Researcher: A tryptophan stands out in this site, on a helix among acidic and polar neighbours. The target is a putative gamma-glutamylcyclotransferase from a Bacteroidales bacterium, and the binder is an antibody Fv.

Target sequence: MMLHKVFVYGSLIKRQTQQELFGVNLPVYSKAVIKDWVLIKDKDYPYIMPSDGKSVQGSVVHLTPEQLEKADQWEDVPNVYQREKVTVRTTDGSFFNVWAYTRRNPS

Starting design: VH: EVQLVESGGGLVQPGGSLRLSCAASGFTFSLNFMHWVRQAPGKGLEWVAKINPNVGTTYYADSVKGRFTISADTSKNTAYLQMNSLRAEDTAVYYCSRQKLIRSMAGLDYWGQGTLVTVSS VL: DIQMTQSPSSLSASVGDRVTITCRASQDIYSYLAWYQQKPGKAPKLLIYSATSLRSGVPSRFSGSRSGTDFTLTISSLQPEDFATYYCQQAPHFTRLTFGQGTKVEIK

This is the structural model for those sequences.
Amino acid sequence: MMLHKVFVYGSLIKRQTQQELFGVNLPVYSKAVIKDWVLIKDKDYPYIMPSDGKSVQGSVVHLTPEQLEKADQWEDVPNVYQREKVTVRTTDGSFFNVWAYTRRNPS
Amino acid sequence: EVQLVESGGGLVQPGGSLRLSCAASGFTFSLNFMHWVRQAPGKGLEWVAKINPNVGTTYYADSVKGRFTISADTSKNTAYLQMNSLRAEDTAVYYCSRQKLIRSMAGLDYWGQGTLVTVSS
Amino acid sequence: DIQMTQSPSSLSASVGDRVTITCRASQDIYSYLAWYQQKPGKAPKLLIYSATSLRSGVPSRFSGSRSGTDFTLTISSLQPEDFATYYCQQAPHFTRLTFGQGTKVEIK
Repeated sequence: MMLHKVFVYGSLIKRQTQQELFGVNLPVYSKAVIKDWVLIKDKDYPYIMPSDGKSVQGSVVHLTPEQLEKADQWEDVPNVYQREKVTVRTTDGSFFNVWAYTRRNPS
Repeated sequence: EVQLVESGGGLVQPGGSLRLSCAASGFTFSLNFMHWVRQAPGKGLEWVAKINPNVGTTYYADSVKGRFTISADTSKNTAYLQMNSLRAEDTAVYYCSRQKLIRSMAGLDYWGQGTLVTVSS
Repeated sequence: DIQMTQSPSSLSASVGDRVTITCRASQDIYSYLAWYQQKPGKAPKLLIYSATSLRSGVPSRFSGSRSGTDFTLTISSLQPEDFATYYCQQAPHFTRLTFGQGTKVEIK
């Protein structure tokens, strides 16, 4: 019914992850960038957090409500990640308010 | 309450076949791997197979590949292990277990009580 | 396949002792390791997942740690109910799983 726009930058981009979670590969709606965030590469748990002057490259995908629940479980929301709205800029210059999985206070 | 109940164990001759069942309740199969793990008498745990019932992906230990087939029926919330060409070394208690699909890694958090398979002449 | 070398194979200890069990992976498995407790005649019980995360309901005297491919389960002060066999398991998402050989913890 209604689709959720989600900015993906880590495991949710990967074909095998999409197949195991959703049974399909998700079309990329657009490549995108989120400004004033930084990607922290942990071998196990890459995440994004706010950082003035930095940016993160990724993609926007569309998820159904059921797929969003599966993504939330995969990201272990709210125990490890939180899901929040962020503004991204797509390749055509448009701005969208989309979901992203973040860790603002990693421990 | 999450509950897993294995059934279908018994005595079988070498070269024979058995089908094990794992009836699950208290959760849906989506977003989980279902596992079979076995333990020979007096021995340690040996992982056998897993299935993602949502998409049908399967994985096997080398010791059973080609002889055992894991499957699932999501409408019955039940996983199965078809065991063919059974050998004496397949004698074990067979447990089913579940693993939630999470990125950081889940363990096998719920286990059944096990069902005994004895392969003997 | 990934080999999991668990040591020791058995140990004797007294109530109140600090107990340490080690698991070594033959290659990098990141934090994809779990620890289980098993008592005779019972199914295994998950203690620790993701190398260091304590399962809800498991006493805080249990802890897990990782240094490279070496993983450790520690029981800070052994209790009577902790006499059991312990297993590590590497559990990557989309491939095969492997258990360690087990460590039997016996009363001294």

Modeller: That tryptophan is W74. Every structure and binding effect here is computed, not measured. Numbering runs sequentially along each chain, with no antibody scheme. Binder residues carry VH or VL, and the rest are the target's.

Researcher: The starting design is our baseline, and each round builds on the best so far. Is VH T57A/I102W/S104Y an upgrade?

Modeller: No, a large predicted downgrade. In the baseline, VH T57 in CDR-H2 hydrogen-bonds to E20, while in CDR-H3, VH I102 rests against Q73 and VH S104 against Y45. Alanine lacks the hydroxyl and both aromatics add bulk, but the variant has no reliable placement, so the cause stays open.

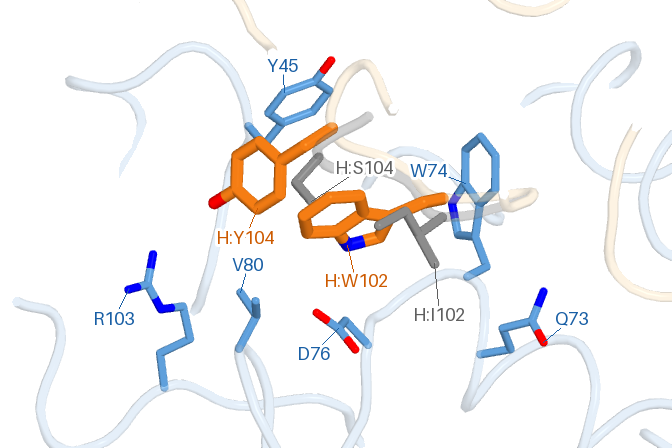
VH S104Y and VH I102W near target Y45, Q73, W74 and D76, with old side chains gray, new ones orange and target residues blue. In every panel, a dashed line is a polar contact in that particular model; the text follows the consensus of the predictions, so the two can differ.

Researcher: Is the VH N54R/L101V/S104M variant predicted to bind more strongly?

Modeller: No, it appears to bind far more weakly. VH N54 in CDR-H2 hydrogen-bonds to the L21 backbone, and VH L101 in CDR-H3 lies against L21 and W74. Arginine may be too long and valine too short, while methionine enlarges the small residue beside Y45. Without a dependable pose, these remain guesses.

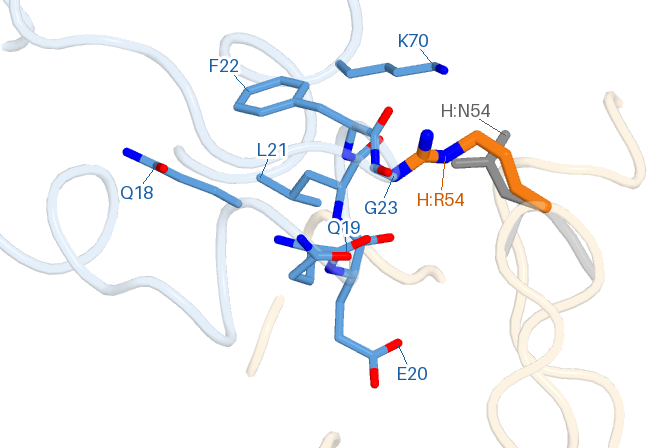
VH N54R with target E20, L21, G23 and K70.

Researcher: Would VH Y59P/L101E/R103V tighten or loosen the grip?

Modeller: Loosen it greatly, by prediction, leaving no credible complex. The substitutions remove VH Y59's hydrogen bond to E20, put a charge against hydrophobic L21 and W74, and take away the salt bridge from VH R103 in CDR-H3 to E75. Any could contribute.

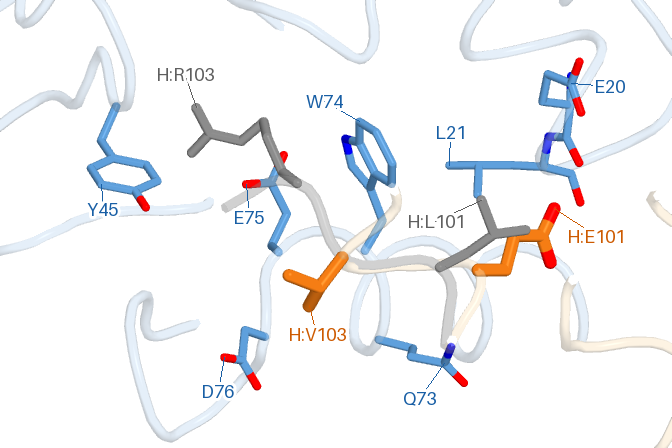
VH R103V and VH L101E with target L21, Y45, W74 and E75.

Researcher: Suppose I say VH K100Y with VL S50I/F94K would impair recognition. True?

Modeller: True, predicted recognition is severely impaired, and the binding arrangement becomes uncertain. VH K100 has no lasting target contact and VL S50 only grazes Y45. VL F94 in CDR-L3, however, nestles among Q16, T17, E20 and W74. Losing its ring is a plausible cause, though not an isolated one.

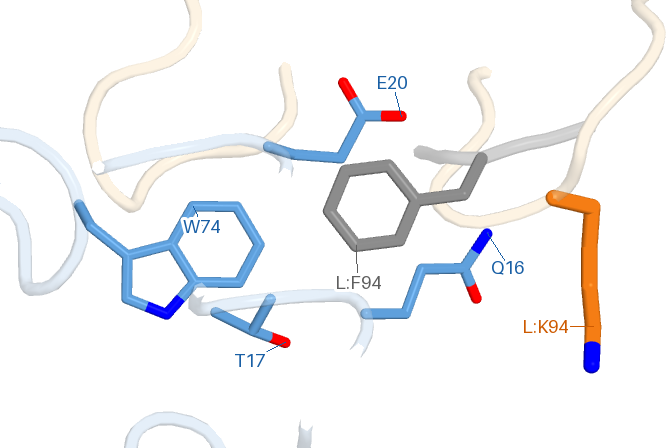
VL F94K with target Q16, T17, E20 and W74.

Researcher: Is VL P92D an upgrade?

Modeller: Yes, a predicted upgrade, and it becomes the baseline. Neither residue at this CDR-L3 position keeps contact with the target. Elsewhere, VH Y59 gains a hydrogen bond to Q16, VH I102 meets D76 and VL Y32 meets Y45, while VH N54 lets go of L21 and VH S104 of Y45. Removing proline may let the loops settle differently.

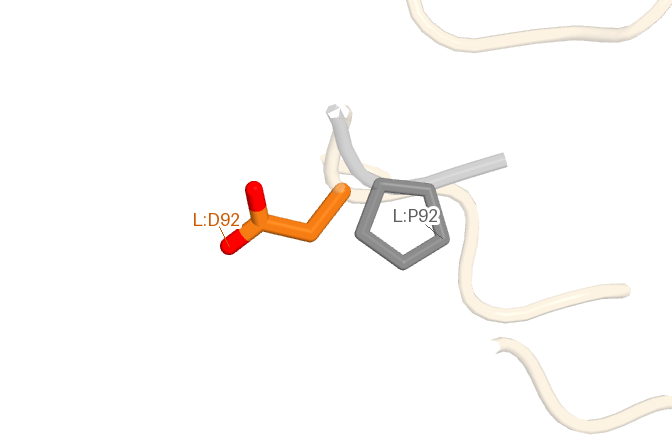
VL P92D, with no target residue close enough to draw.

Researcher: Is VL Y30F predicted to bind more strongly?

Modeller: No, it appears comparable, so the baseline stays. VL Y30 in CDR-L1 now leans on D44, which phenylalanine only brushes. The hydroxyl seems to add little.

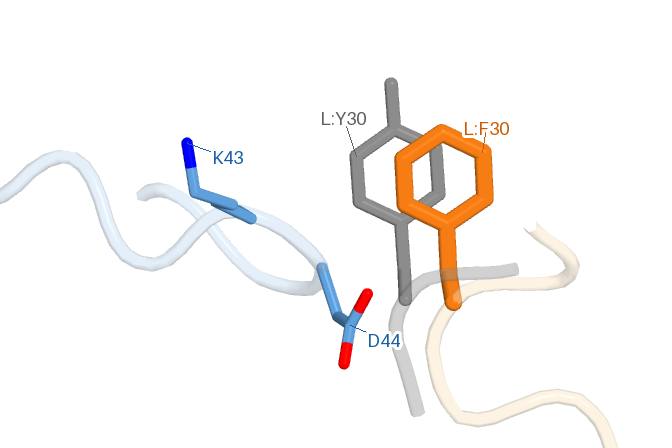
VL Y30F beside target K43 and D44.

Researcher: Would VH L101N tighten or loosen the grip?

Modeller: Loosen it sharply, in the prediction. Leucine sits against L21 and W74, with a backbone hydrogen bond to Q73, whereas asparagine hardly reaches them. VH V55 and VH T57 also lose E20, and new bonds from VH N54 to L21 and K70 do not compensate. The sizes are similar, so hydrophobic character is probably what matters.

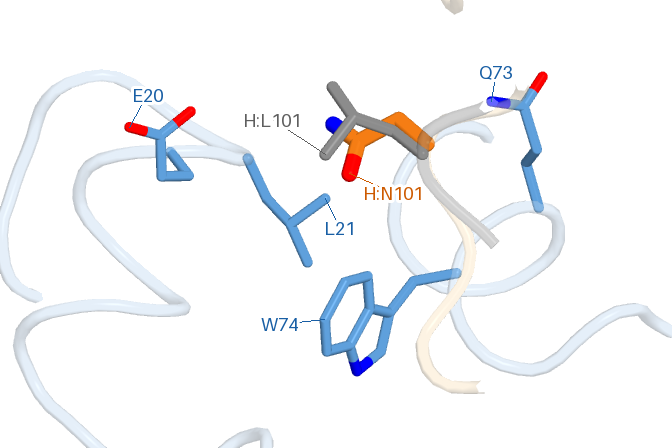
VH L101N with target E20, L21, Q73 and W74.

Researcher: Would VH L31F/P53L with VL R96P impair recognition?

Modeller: No, predicted recognition improves, and all three join VL P92D in the baseline. In CDR-H1, VH L31 touches only Q73, whereas VH F31 spreads across L21, K70 and Q73. The other two positions make no sustained contact before or after. VH N54 gains hydrogen bonds to K70 and the E20 and L21 backbones, though the backbone bonds to Q73 go. The broader ring may help, but the credit cannot be divided.

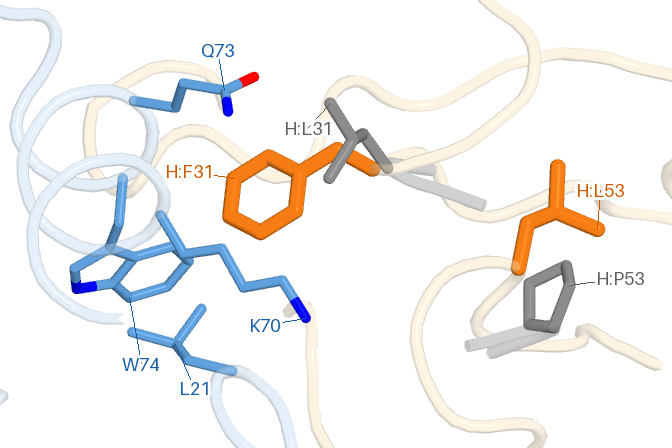
VH L31F and VH P53L with target L21, K70, Q73 and W74.

Researcher: Is VH R103L with VL T52W/F94L an upgrade?

Modeller: No, a steep predicted downgrade, with no trustworthy pose. VH R103 lies along Y45, W74 and Y81, hydrogen-bonds to S11 and Y81, and pairs with E75. Leucine's side chain cannot make those polar bonds. The VL F94 ring disappears too, while VL T52 has no regular contact to lose.

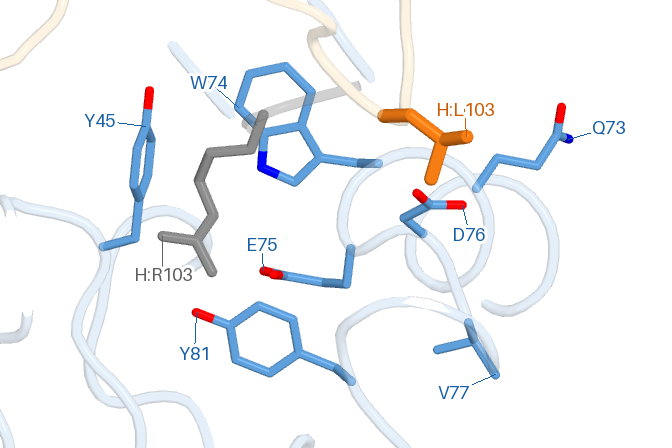
VH R103L with target Y45, W74, E75 and Y81.

Researcher: Is VH N52H predicted to bind more strongly?

Modeller: No, it appears to bind much more weakly. This CDR-H2 asparagine hydrogen-bonds to both the backbone and side chain of E20. Histidine keeps the backbone bond but merely presses against the side chain. VH N54 loses its bonds to E20, L21 and K70, although VH S104 gains one to D76. The ring probably disturbs a closely fitted loop.

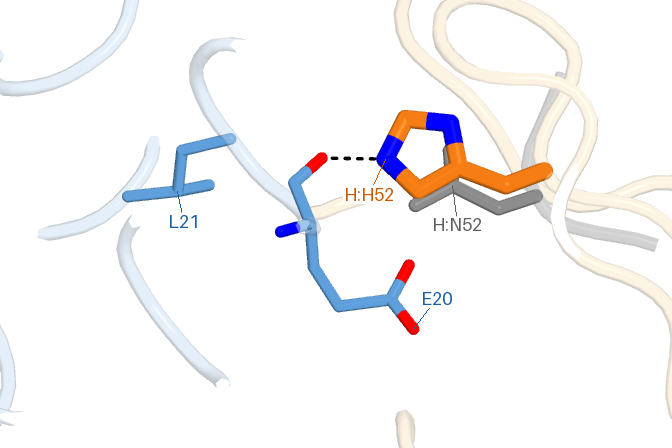
VH N52H beside target E20 and L21.

Researcher: Would VL S31H tighten or loosen the grip?

Modeller: Neither, according to the prediction. In CDR-L1, serine's hydrogen bonds to D44 give way to histidine resting on D44 and Y45. The trade looks even, and the baseline keeps serine.

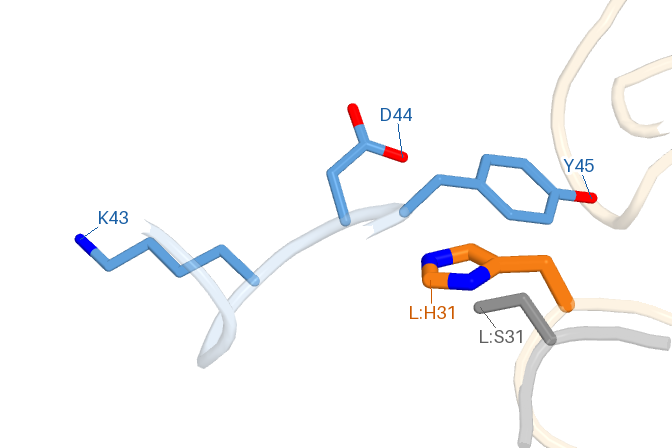
VL S31H with target K43, D44 and Y45.

Researcher: True or false: VH I102W with VL Y30W/F94I would impair recognition.

Modeller: True, predicted recognition suffers badly. VH W102 still meets D76, and VL W30 leaves D44 to skim K43. The clearest change is that VL I94 holds none of phenylalanine's contacts with Q16, T17, E20 and W74. VH Y59 also loses Q16. A branched side chain may be a poor replacement for the flat ring, though the other substitutions could share the blame.

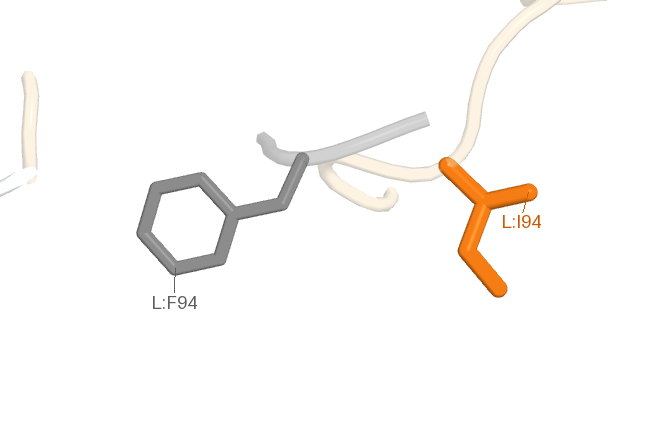
VL F94I, with no target residue drawn nearby.

Researcher: Is VH T57K an upgrade?

Modeller: No, more of a predicted sidegrade, so it is not kept. Threonine's hydrogen bond and close contact with E20 become a salt bridge. Either polar partner seems to serve, perhaps because the added attraction is offset by the cost of restraining lysine.

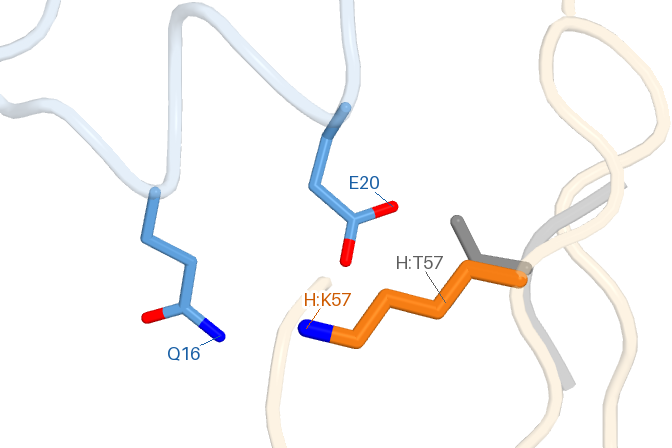
VH T57K with target Q16 and E20.

Researcher: Is VH R103G predicted to bind more strongly?

Modeller: No, it appears to bind more weakly. Glycine keeps the backbone-to-backbone hydrogen bond with W74 but gives up everything arginine's side chain does with S11, Y45, W74, E75 and Y81. The surviving bond may limit the damage.

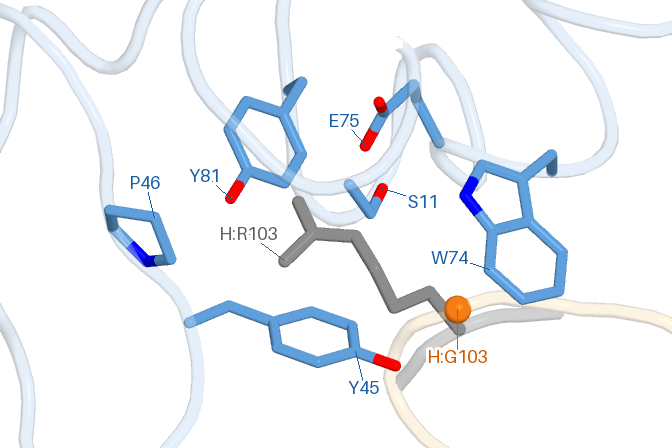
VH R103G with target S11, Y45, W74, E75 and Y81.

Researcher: Would VL Y30N tighten or loosen the grip?

Modeller: Likely neither, as modelled, and the baseline stands. Asparagine makes only glancing contact with D44, and VL Y32 slips off Y45. Together with the phenylalanine result, this suggests that neither tyrosine's hydroxyl nor its ring is essential here.

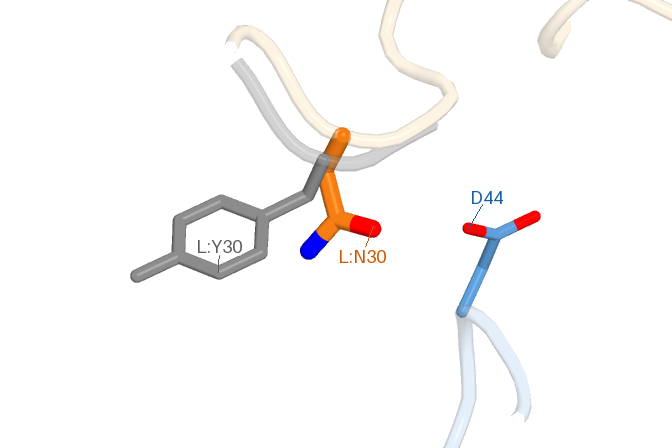
VL Y30N beside target D44.

Researcher: Say I claim VH N54D/T57K/R103V would impair recognition. True?

Modeller: True, predicted recognition is heavily impaired. The binder shifts, VH D54 and VH K57 lose touch with the target, and VH V103 retains only nonpolar contact with E75 and Y81. Aspartate lacks the amide that donates hydrogen bonds to the E20 and L21 backbones. Since VH T57K is tolerated alone, the other two are likelier causes.

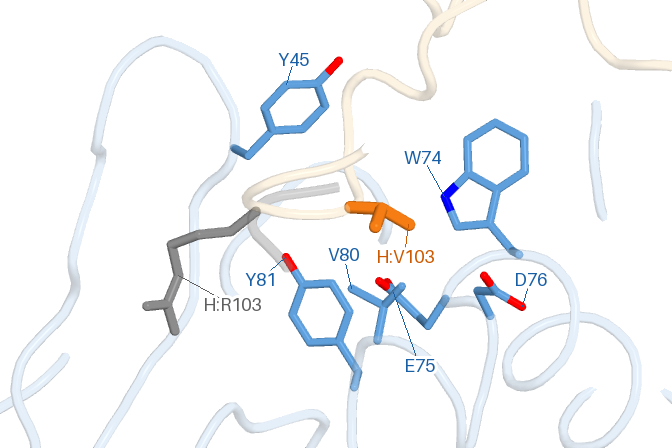
VH R103V with target Y45, W74, E75 and Y81.

Researcher: Is VH F31Q/V55T with VL F94N an upgrade?

Modeller: No, a major predicted downgrade. VH Q31 engages Q73 but loses L21 and K70, VH T55 moves from E20 to G23, and VL N94 retains only Q16. VH N54 and VH T57 lose their E20 bonds too. Small polar groups probably cover these surfaces less well, though no single substitution is isolated.

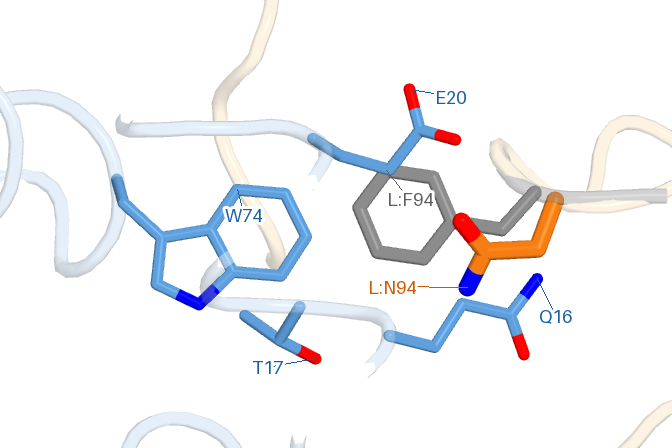
VL F94N with target Q16, T17, E20 and W74.

Researcher: Is VH R103Q with VL S31V/S50N predicted to bind more strongly?

Modeller: No, it appears comparable, and the baseline is unchanged. Glutamine loses Y81 but keeps the S11 bond, the contacts with Y45 and W74, and the W74 backbone bond. It also hydrogen-bonds to E75 in place of the salt bridge. VL V31 gives up D44, and VL N50 grazes Y45 as serine does. Reach and hydrogen bonding may matter more than charge at VH 103.

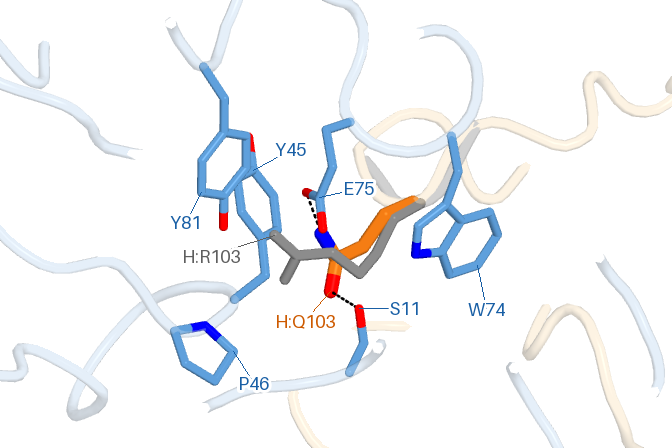
VH R103Q with target S11, Y45, W74, E75 and Y81.

Researcher: Which design comes out best overall?

Modeller: The one carrying VH L31F/P53L and VL P92D/R96P. It is predicted to bind far better than the start, with a confidently modelled interface.

Final design: VH: EVQLVESGGGLVQPGGSLRLSCAASGFTFSFNFMHWVRQAPGKGLEWVAKINLNVGTTYYADSVKGRFTISADTSKNTAYLQMNSLRAEDTAVYYCSRQKLIRSMAGLDYWGQGTLVTVSS VL: DIQMTQSPSSLSASVGDRVTITCRASQDIYSYLAWYQQKPGKAPKLLIYSATSLRSGVPSRFSGSRSGTDFTLTISSLQPEDFATYYCQQADHFTPLTFGQGTKVEIK

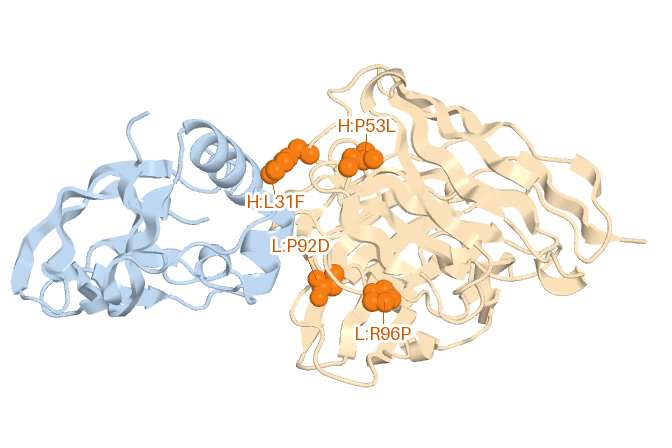
The whole final complex, with the target pale blue, the binder pale orange and side chains that differ from the start as orange spheres.

Researcher: So what does this target want from a binder?

Modeller: The predictions favor hydrophobic cover around L21 and W74, with leucine at VH 101 and probably phenylalanine at VL 94 and VH 31, although those two are only changed in combinations. Around E20 they favor compact hydrogen-bond donors: asparagine at VH 52 and probably VH 54, supported by VH Y59 and by threonine or lysine at VH 57. At VH 103 they favor a long polar side chain that lies along W74 and reaches S11 and E75, with arginine or apparently glutamine serving.

The edge near D44, facing VL 30 and VL 31, is more forgiving, and positions without direct contact, such as VL 92, can still matter. The predictions argue against a polar residue at VH 101, a bulky ring at VH 52 and no side chain at VH 103. With less certainty, they also discourage short hydrophobic residues at VH 103 and giving up the ring at VL 94.